The target is a bifunctional adenosylcobalamin biosynthesis protein from Pseudomonadota, with the sequence: MLHLITGGARSGKSSHAEQLARAHAGPIHYLATAAVGDAEMAHRVVMHQARRPVHWRVIECGAGLPAALEDAARPDGLVLVDCLTLWLVHFLEQPAAFMAARQTLLDTLAGVPGDVLLVSNEIGCGVVPLGEDNRWFVDELGRLNQDIGALADRVTLLVAGQPLAIKAGRT

The starting design is an 85-residue minibinder: SFAYIFRALMQPPDFEMVLIGIRFLRYQIRKVLEKHPGFGDADIDQALSEFLQFLEDNPDIDSAEKFERLFYEKVDEFVKRKRAQ

The two are predicted to dock like this:
Amino acid sequence: MLHLITGGARSGKSSHAEQLARAHAGPIHYLATAAVGDAEMAHRVVMHQARRPVHWRVIECGAGLPAALEDAARPDGLVLVDCLTLWLVHFLEQPAAFMAARQTLLDTLAGVPGDVLLVSNEIGCGVVPLGEDNRWFVDELGRLNQDIGALADRVTLLVAGQPLAIKAGRT
Amino acid sequence: SFAYIFRALMQPPDFEMVLIGIRFLRYQIRKVLEKHPGFGDADIDQALSEFLQFLEDNPDIDSAEKFERLFYEKVDEFVKRKRAQ
């Protein structure tokens, strides 16, 4: 089952995804898409934001999300991807490479077994400002979210910590 | 833009926005360094690390305009230092 979880800054989207993953009975893999070392650099700048502890198997996949997803997915398992936004930032400096990478991710998501939770950001909800110099990133994140939302079985929007089912599946 | 990067790095939002801001900052460094021959990814990463250390040492930078000016100043100093090697 493929589930897209989206929202703005401090919406509770990652916490909600972790809550859903904790309820899963099988093996859990956490795929961190942030660039290796960025968390340590961010801690030196911010100084006050604690890291979120993760007690699952963690894979720091960076830009290599599709391959890491294929390797981690199990018929009885869950993969939590945190997050599509931090995956897309890897292509800011190589935007020509993103079209192929997006298609590879979509093909991978269509074929992997088990459960997959994807965390992303909703455009216009304060994480990346709308503006001329952010145009490529905003457009491509919006396209990625739409493509994944069309493929996903479930889509949930987080607002003020409250989940809203945008695509709930059949009952 | 430097208004977004300044907000992301100097006005402590959530941790995710800091991570995004670091990647946008790296992109700005690449745009400066690619104008000069002989700089690669290792140089971009070194310049990024040095500028982030500079921000840690100077937490009182209080405007996007001052942030941008200091960014170009520090990256230009980096370029000059590397050329002298």

The site combines nonpolar helical surfaces, around target Met41, Ala42 and Val45 and around Leu86, Val89, Leu92 and Phe137, with the charged target residues Lys13, Asp38 and Glu93. The binder lays its second helix across this site, while its third helix meets target Met41, Arg44 and Val45. All structures and changes in binding described here are computed from predicted interfaces, and none is measured. Each round mutates the incumbent, the best binder so far.

With R26M in place, the binder is predicted to underperform the incumbent in round 1. Arg26, in the binder's second helix, rests against target Glu93 and forms a salt bridge with it, whereas methionine only grazes target Asp38. Losing the charge pair is the likely cost, and the mutation is dropped.

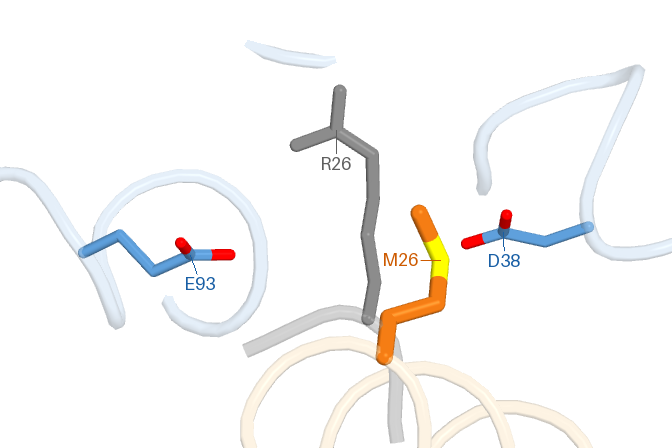
R26M near target Asp38 and Glu93, with the old side chain in gray, the new one in orange and target residues in blue. Here and below, any dashes link polar atoms that lie close in one sampled model; the discussion ignores those that don't recur across predictions.

In round 2, predicted affinity for E16I with R30Y is essentially unaltered. Binder Glu16 gives up a salt bridge to target Lys13 and a hydrogen bond to Asn121, and isoleucine instead meets target Leu86 and Val127. Farther along the second helix, Tyr30 replaces the salt bridge to target Glu93 with a hydrogen bond to its backbone. The new contacts may offset the lost ones. The incumbent stays.

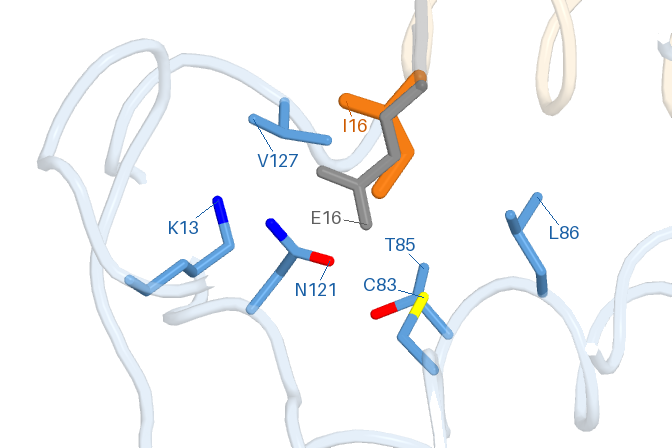
E16I among target Lys13, Leu86, Asn121 and Val127.

Upon F24V and R26K in round 3, the complex is expected to form less readily, and neither is kept. The variant cannot be placed reliably, so its contacts are unknown. Valine may be too small to replace binder Phe24 against target Leu92, Asn134 and Phe137, or lysine may pair less well with target Glu93.

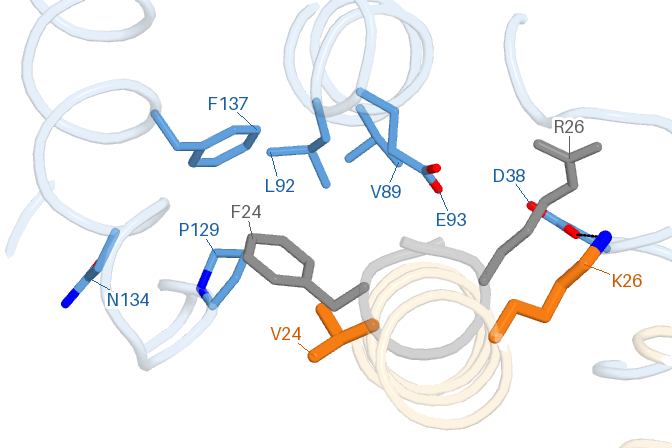
F24V and R26K with target Leu92, Glu93, Asn134 and Phe137.

On the round 4 prediction, R23L would make binding far weaker. Arg23, midway along the binder's second helix, forms a salt bridge with target Asp38 and lies against Val89. No dependable pose emerges for the variant, but leucine cannot pair with a carboxylate, which plausibly accounts for the large loss. Arginine is retained.

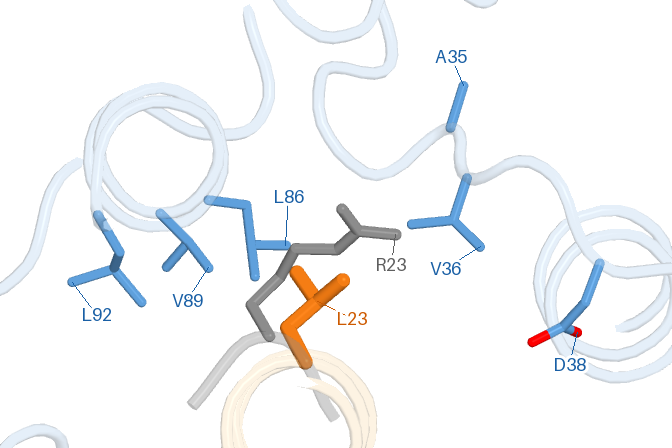
R23L near target Asp38, Leu86 and Val89.

For predicted binding, P13E with D14S is inconsequential in round 5. In this binder loop, position 13 bonds to target Arg10 through its backbone, as glutamate can also do. Ser14 loses the aspartate's hold on that arginine, and binder Met17 leaves target Val127, apparently at little net cost. The incumbent is unchanged.

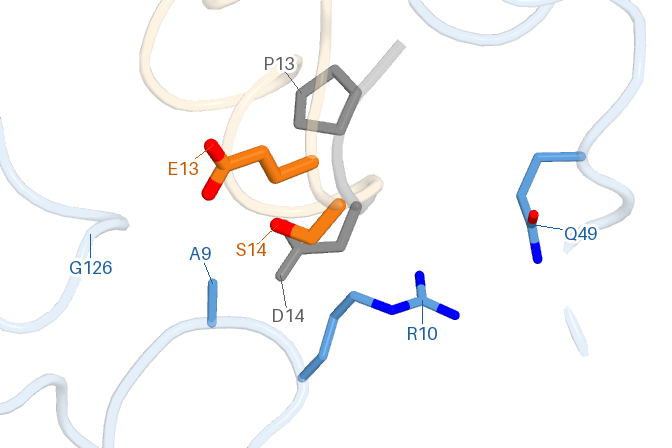
P13E and D14S beside target Ala9 and Arg10.

With R7Q and R23V in place, the modelled binder of round 6 falls far short of the incumbent and is discarded. Its position on the target is uncertain. Binder Arg7, in the first helix, only brushes target Gly126, so the likelier cause is the removal of the charge that pairs with target Asp38.

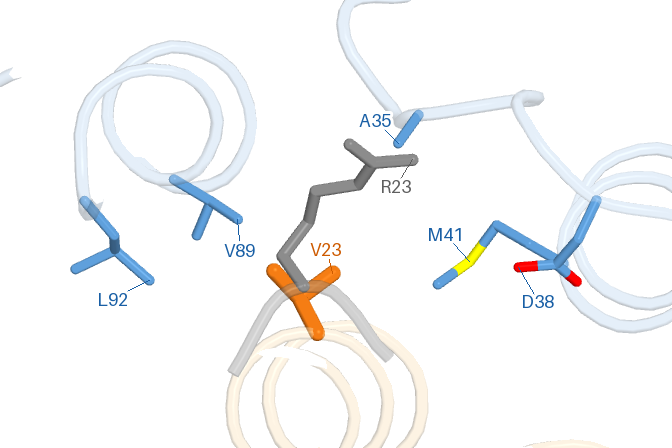
R23V near target Asp38, Met41 and Val89.

Predicted affinity for L52M, in round 7, is improved. Leu52 in the binder's third helix touches target Met41 and Val45, and methionine here keeps only Met41. Elsewhere, binder Val18 gains target Val45 and binder Leu19 gains target Ala42. The flexible, unbranched side chain may let the neighboring helix settle more closely. This variant becomes the incumbent.

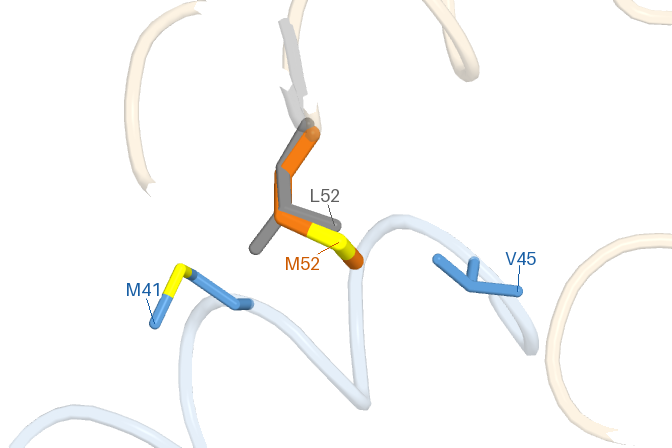
L52M beside target Met41 and Val45.

Upon R7P in round 8, the complex is predicted to form about as readily. Neither residue at binder position 7 holds a steady target contact, which may explain the tolerance, although proline often disturbs helices. Binder Met17 regains target Val127, while binder Gln53 loses a hydrogen bond to target Arg44. The mutation is not carried forward.

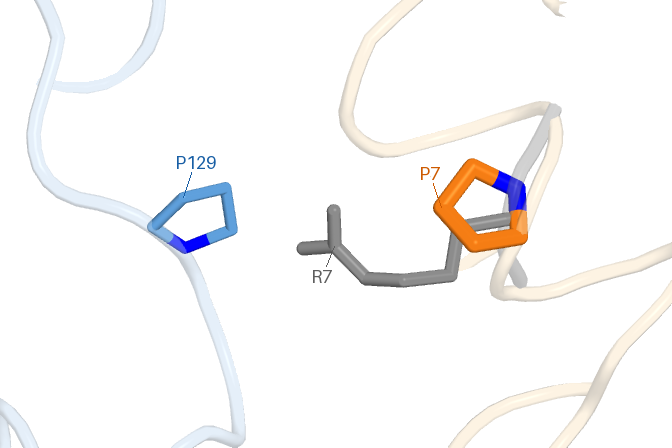
R7P with target Pro129.

On the round 9 prediction, P12A with I22M would weaken binding, so both are dropped. The loop mutation removes only a marginal contact with target Arg10. Binder Ile22 sits on target Met41 and Ala42, whereas methionine reaches Glu40, Met41 and Arg44. The binder shifts, and its Phe15 trades target Ala39, Ala42 and His43 for Val45 and His48. The longer side chain may be unseating the second helix.

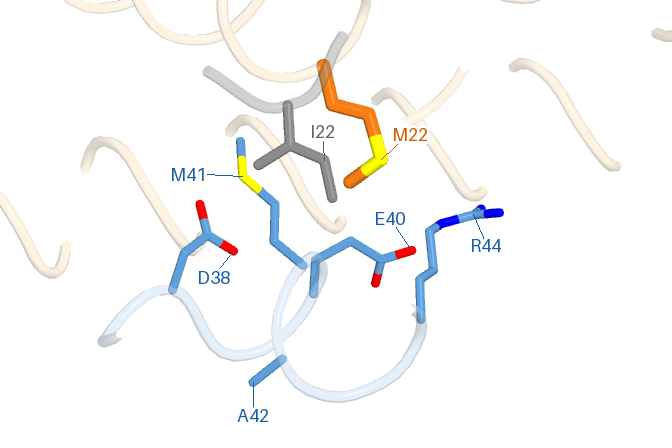
I22M among target Glu40, Met41, Ala42 and Arg44.

For predicted binding, Y4F with Y27L is beneficial in round 10, and both enter the incumbent. Without its hydroxyl, position 4 in the binder's first helix loses a hydrogen bond to the backbone of target Val127, and it keeps Val128 but not Pro129. In the second helix, Leu27 keeps target Glu93 but not Leu92. Binder Pro13 and Asp14 now reach target Ala9, and binder Met17 reaches target Val128. This repacking may outweigh the losses, but neither mutation can be credited alone.

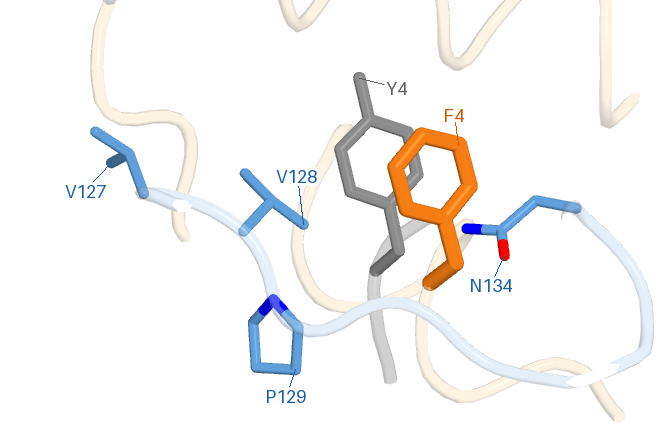
Y4F beside target Val127, Val128 and Pro129.

With S1K and R30Y in place, the round 11 binder is expected to trail the incumbent, which stays. The binder's first residue loses its backbone hydrogen bond to target Asp133, and Tyr30 touches target Glu93 without a salt bridge. Binder Ile20 also leaves target Val89 and Phe137. Unlike in round 2, the tyrosine gains no hydrogen bond in exchange, which may contribute to the different result.

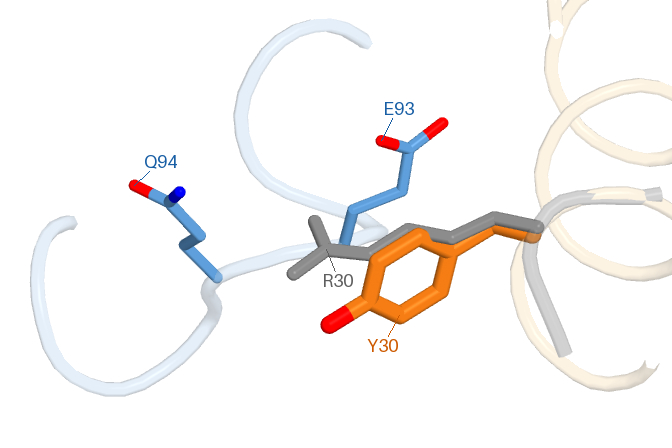
R30Y beside target Glu93 and Gln94.

In round 12, predicted affinity for R23W is severely compromised. Tryptophan lies against target Met41, Val89 and His90, but the salt bridge to Asp38 is gone. The binder moves, drawing its Phe15 away from target Ala39, Ala42 and His43. Extra nonpolar surface seems a poor substitute for the charge, and the mutation is rejected.

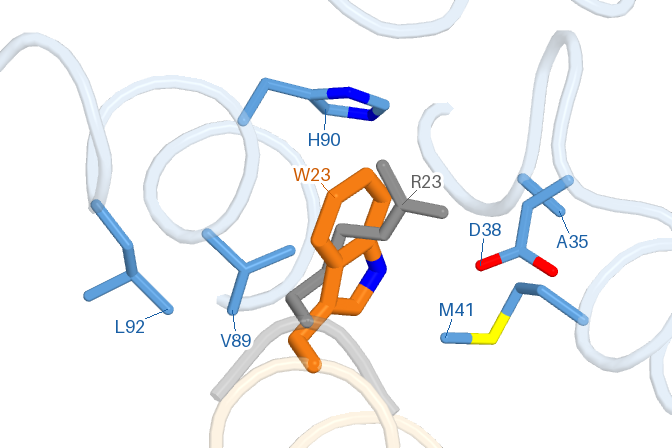
R23W among target Asp38, Met41, Val89 and His90.

Upon M17E and M52V in round 13, the modelled complex forms far less readily. Binder Met17 rests on target Val128, whereas glutamate only skims Ala9, Gly126 and Val127. Binder Met52 spans target Met41 and Val45 in the incumbent, and valine reaches only Met41. A charge beside a nonpolar patch and a shorter side chain less suited to a helix could both contribute. Neither is kept.

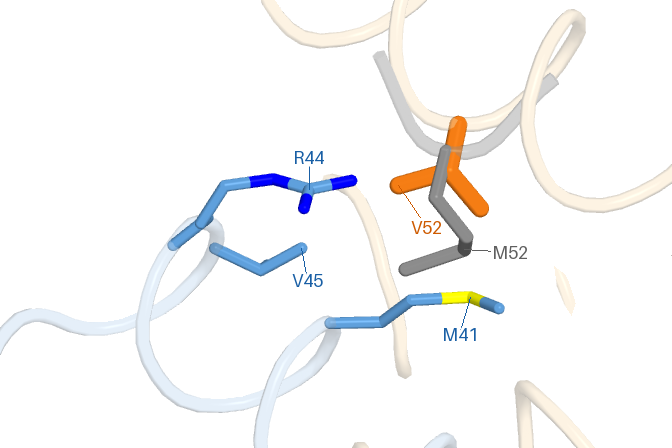
M52V beside target Met41, Arg44 and Val45.

On the round 14 prediction, M17W with E56A would make binding stronger, and the pair joins the incumbent. Binder position 17 exchanges target Val128 for Ile123, a nonpolar partner suited to the broad indole ring. In the third helix, Ala56 touches target Arg44 as glutamate does. Binder Phe4 gains target Asn134, and binder Phe24 and Leu27 gain target Asp133. Fuller packing is a plausible cause, though each mutation's share is unresolved.

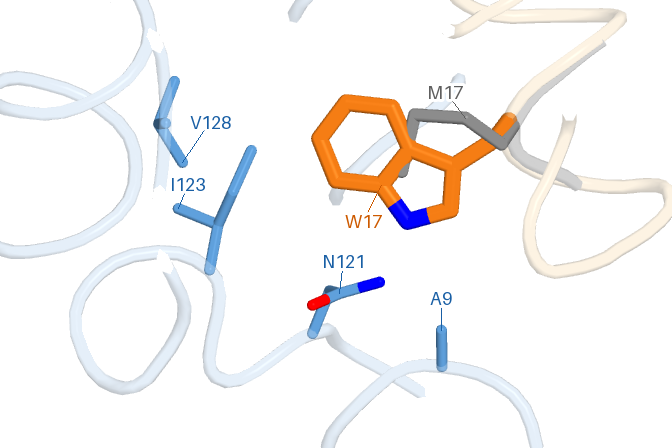
M17W among target Ala9, Ile123 and Val128.

For predicted binding, L9K is harmful in round 15 and is dropped. Leu9, in the binder's first helix, is only just within reach of target Val45, and lysine makes no lasting contact. The interface contacts do not explain the loss. Leucine may instead support the binder's own fold.

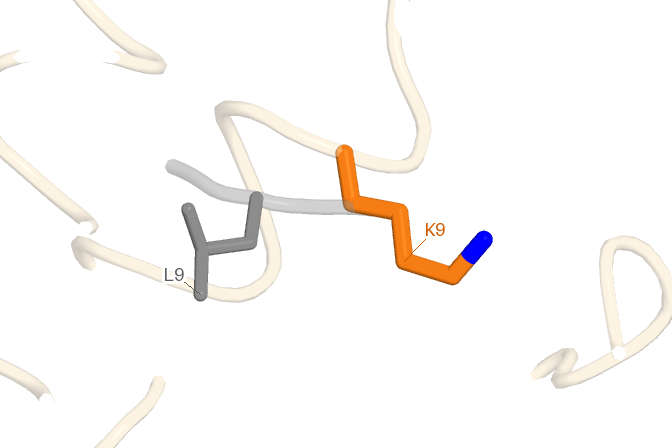
L9K, with no target residue close enough to be drawn.

With F15Y and R23V in place, the round 16 binder is predicted to lag far behind the incumbent. Binder Phe15 nestles among target Ala39, Ala42, His43, Val46 and His48, whereas tyrosine hydrogen-bonds to the Ala39 backbone and touches Ala42 and Gln49. Binder Val23 keeps target Val89 but loses Asp38, and binder Arg26 abandons target Glu93 to pair with that aspartate. The switch apparently fails to compensate, and the tyrosine's own effect is unknown. Both mutations are discarded.

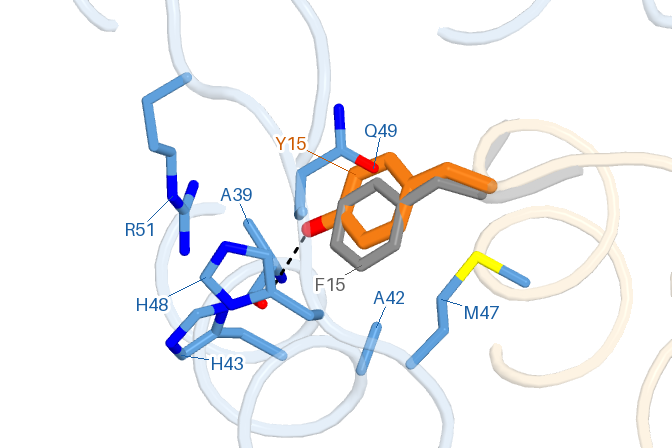
F15Y among target Ala39, Ala42, His43, His48 and Gln49.

Predicted affinity for W17L with I22F is sharply reduced in round 17, so the incumbent stands. Binder Leu17 touches target Ala9 in place of Ile123. Binder Phe22 keeps the isoleucine's contacts with target Asp38, Met41 and Ala42 and adds Val46, but binder Phe15 loses target His48 and binder Phe4 loses target Asn134. The missing indole, crowding at position 22, or both may be responsible.

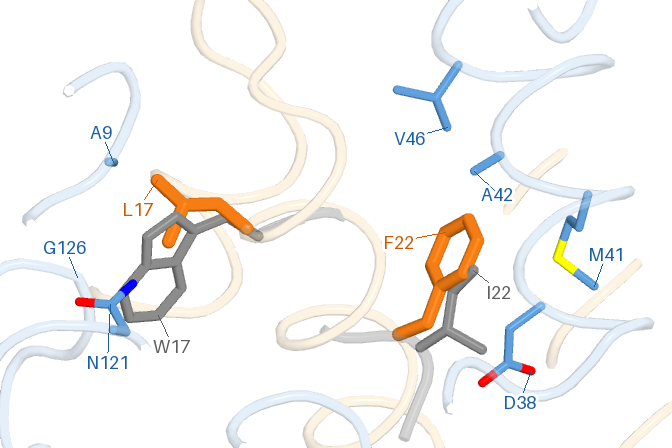
I22F and W17L with target Ala9, Asp38, Met41, Ala42 and Val46.

Upon D14Q and I22T in round 18, the complex is expected to form less readily, and neither is adopted. Binder Gln14 preserves the contact with target Ala9 and the hydrogen bond to the Arg10 backbone. Binder Thr22, smaller and more polar than isoleucine, loses target Ala42 and scarcely reaches Asp38 and Met41, making it the likelier cause.

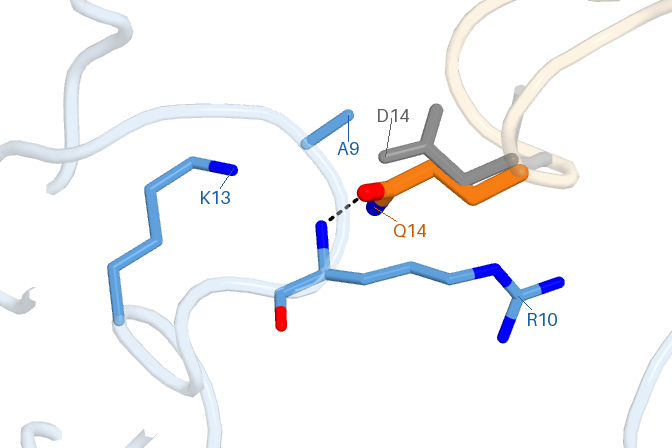
D14Q beside target Ala9, Arg10 and Lys13.

The best design overall is the incumbent from round 14, which carries Y4F, M17W, Y27L, L52M and E56A and is predicted to bind far better than the start, through a confidently modelled interface. Its sequence is: SFAFIFRALMQPPDFEWVLIGIRFLRLQIRKVLEKHPGFGDADIDQALSEFMQFLADNPDIDSAEKFERLFYEKVDEFVKRKRAQ

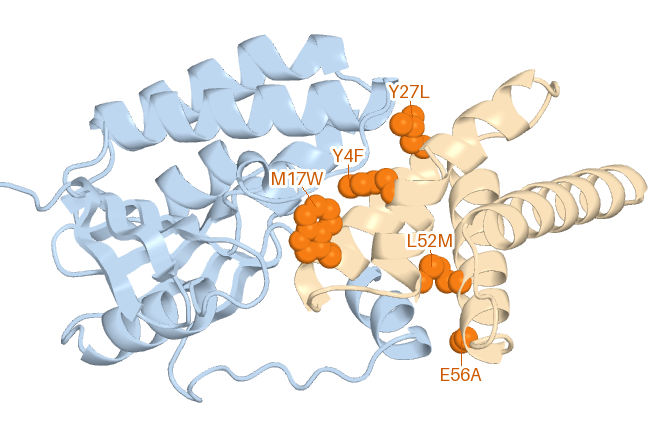
The whole final complex, with the target in pale blue, the binder in pale orange and the side chains that differ from the start as orange spheres.

Against this target, the predictions favor a binder whose second helix combines close nonpolar packing with positive charges facing the target's acidic residues. The clearest preference is for binder Arg23 opposite target Asp38, since every variant with leucine, valine or tryptophan there fares far worse. Binder Arg26 is likewise preferred opposite target Glu93. Evidence for binder Arg30 is mixed, and the polar contacts of binder Glu16 can be traded for packing in the one combination tried.

For packing, the favored binder has Phe15 against target Ala39, Ala42 and His43, Ile22 against target Met41 and Ala42, and Phe24 against target Leu92 and Phe137. It also sets a large aromatic residue, Trp17, on target Ile123 and a flexible nonpolar one, Met52, on target Met41 and Val45. Of these, only Met52 is supported by an isolated mutation. The others, like binder Phe4, Leu27 and Ala56, are judged from paired changes. Binder positions 7, 13 and 14 appear more tolerant.

The predictions argue against removing the binder's charge at position 23 or 26 and against lysine in place of Leu9. With less certainty, they also disfavor a negative charge at position 17, a small side chain at 24 or 52, and a longer, bulkier or more polar replacement for Ile22.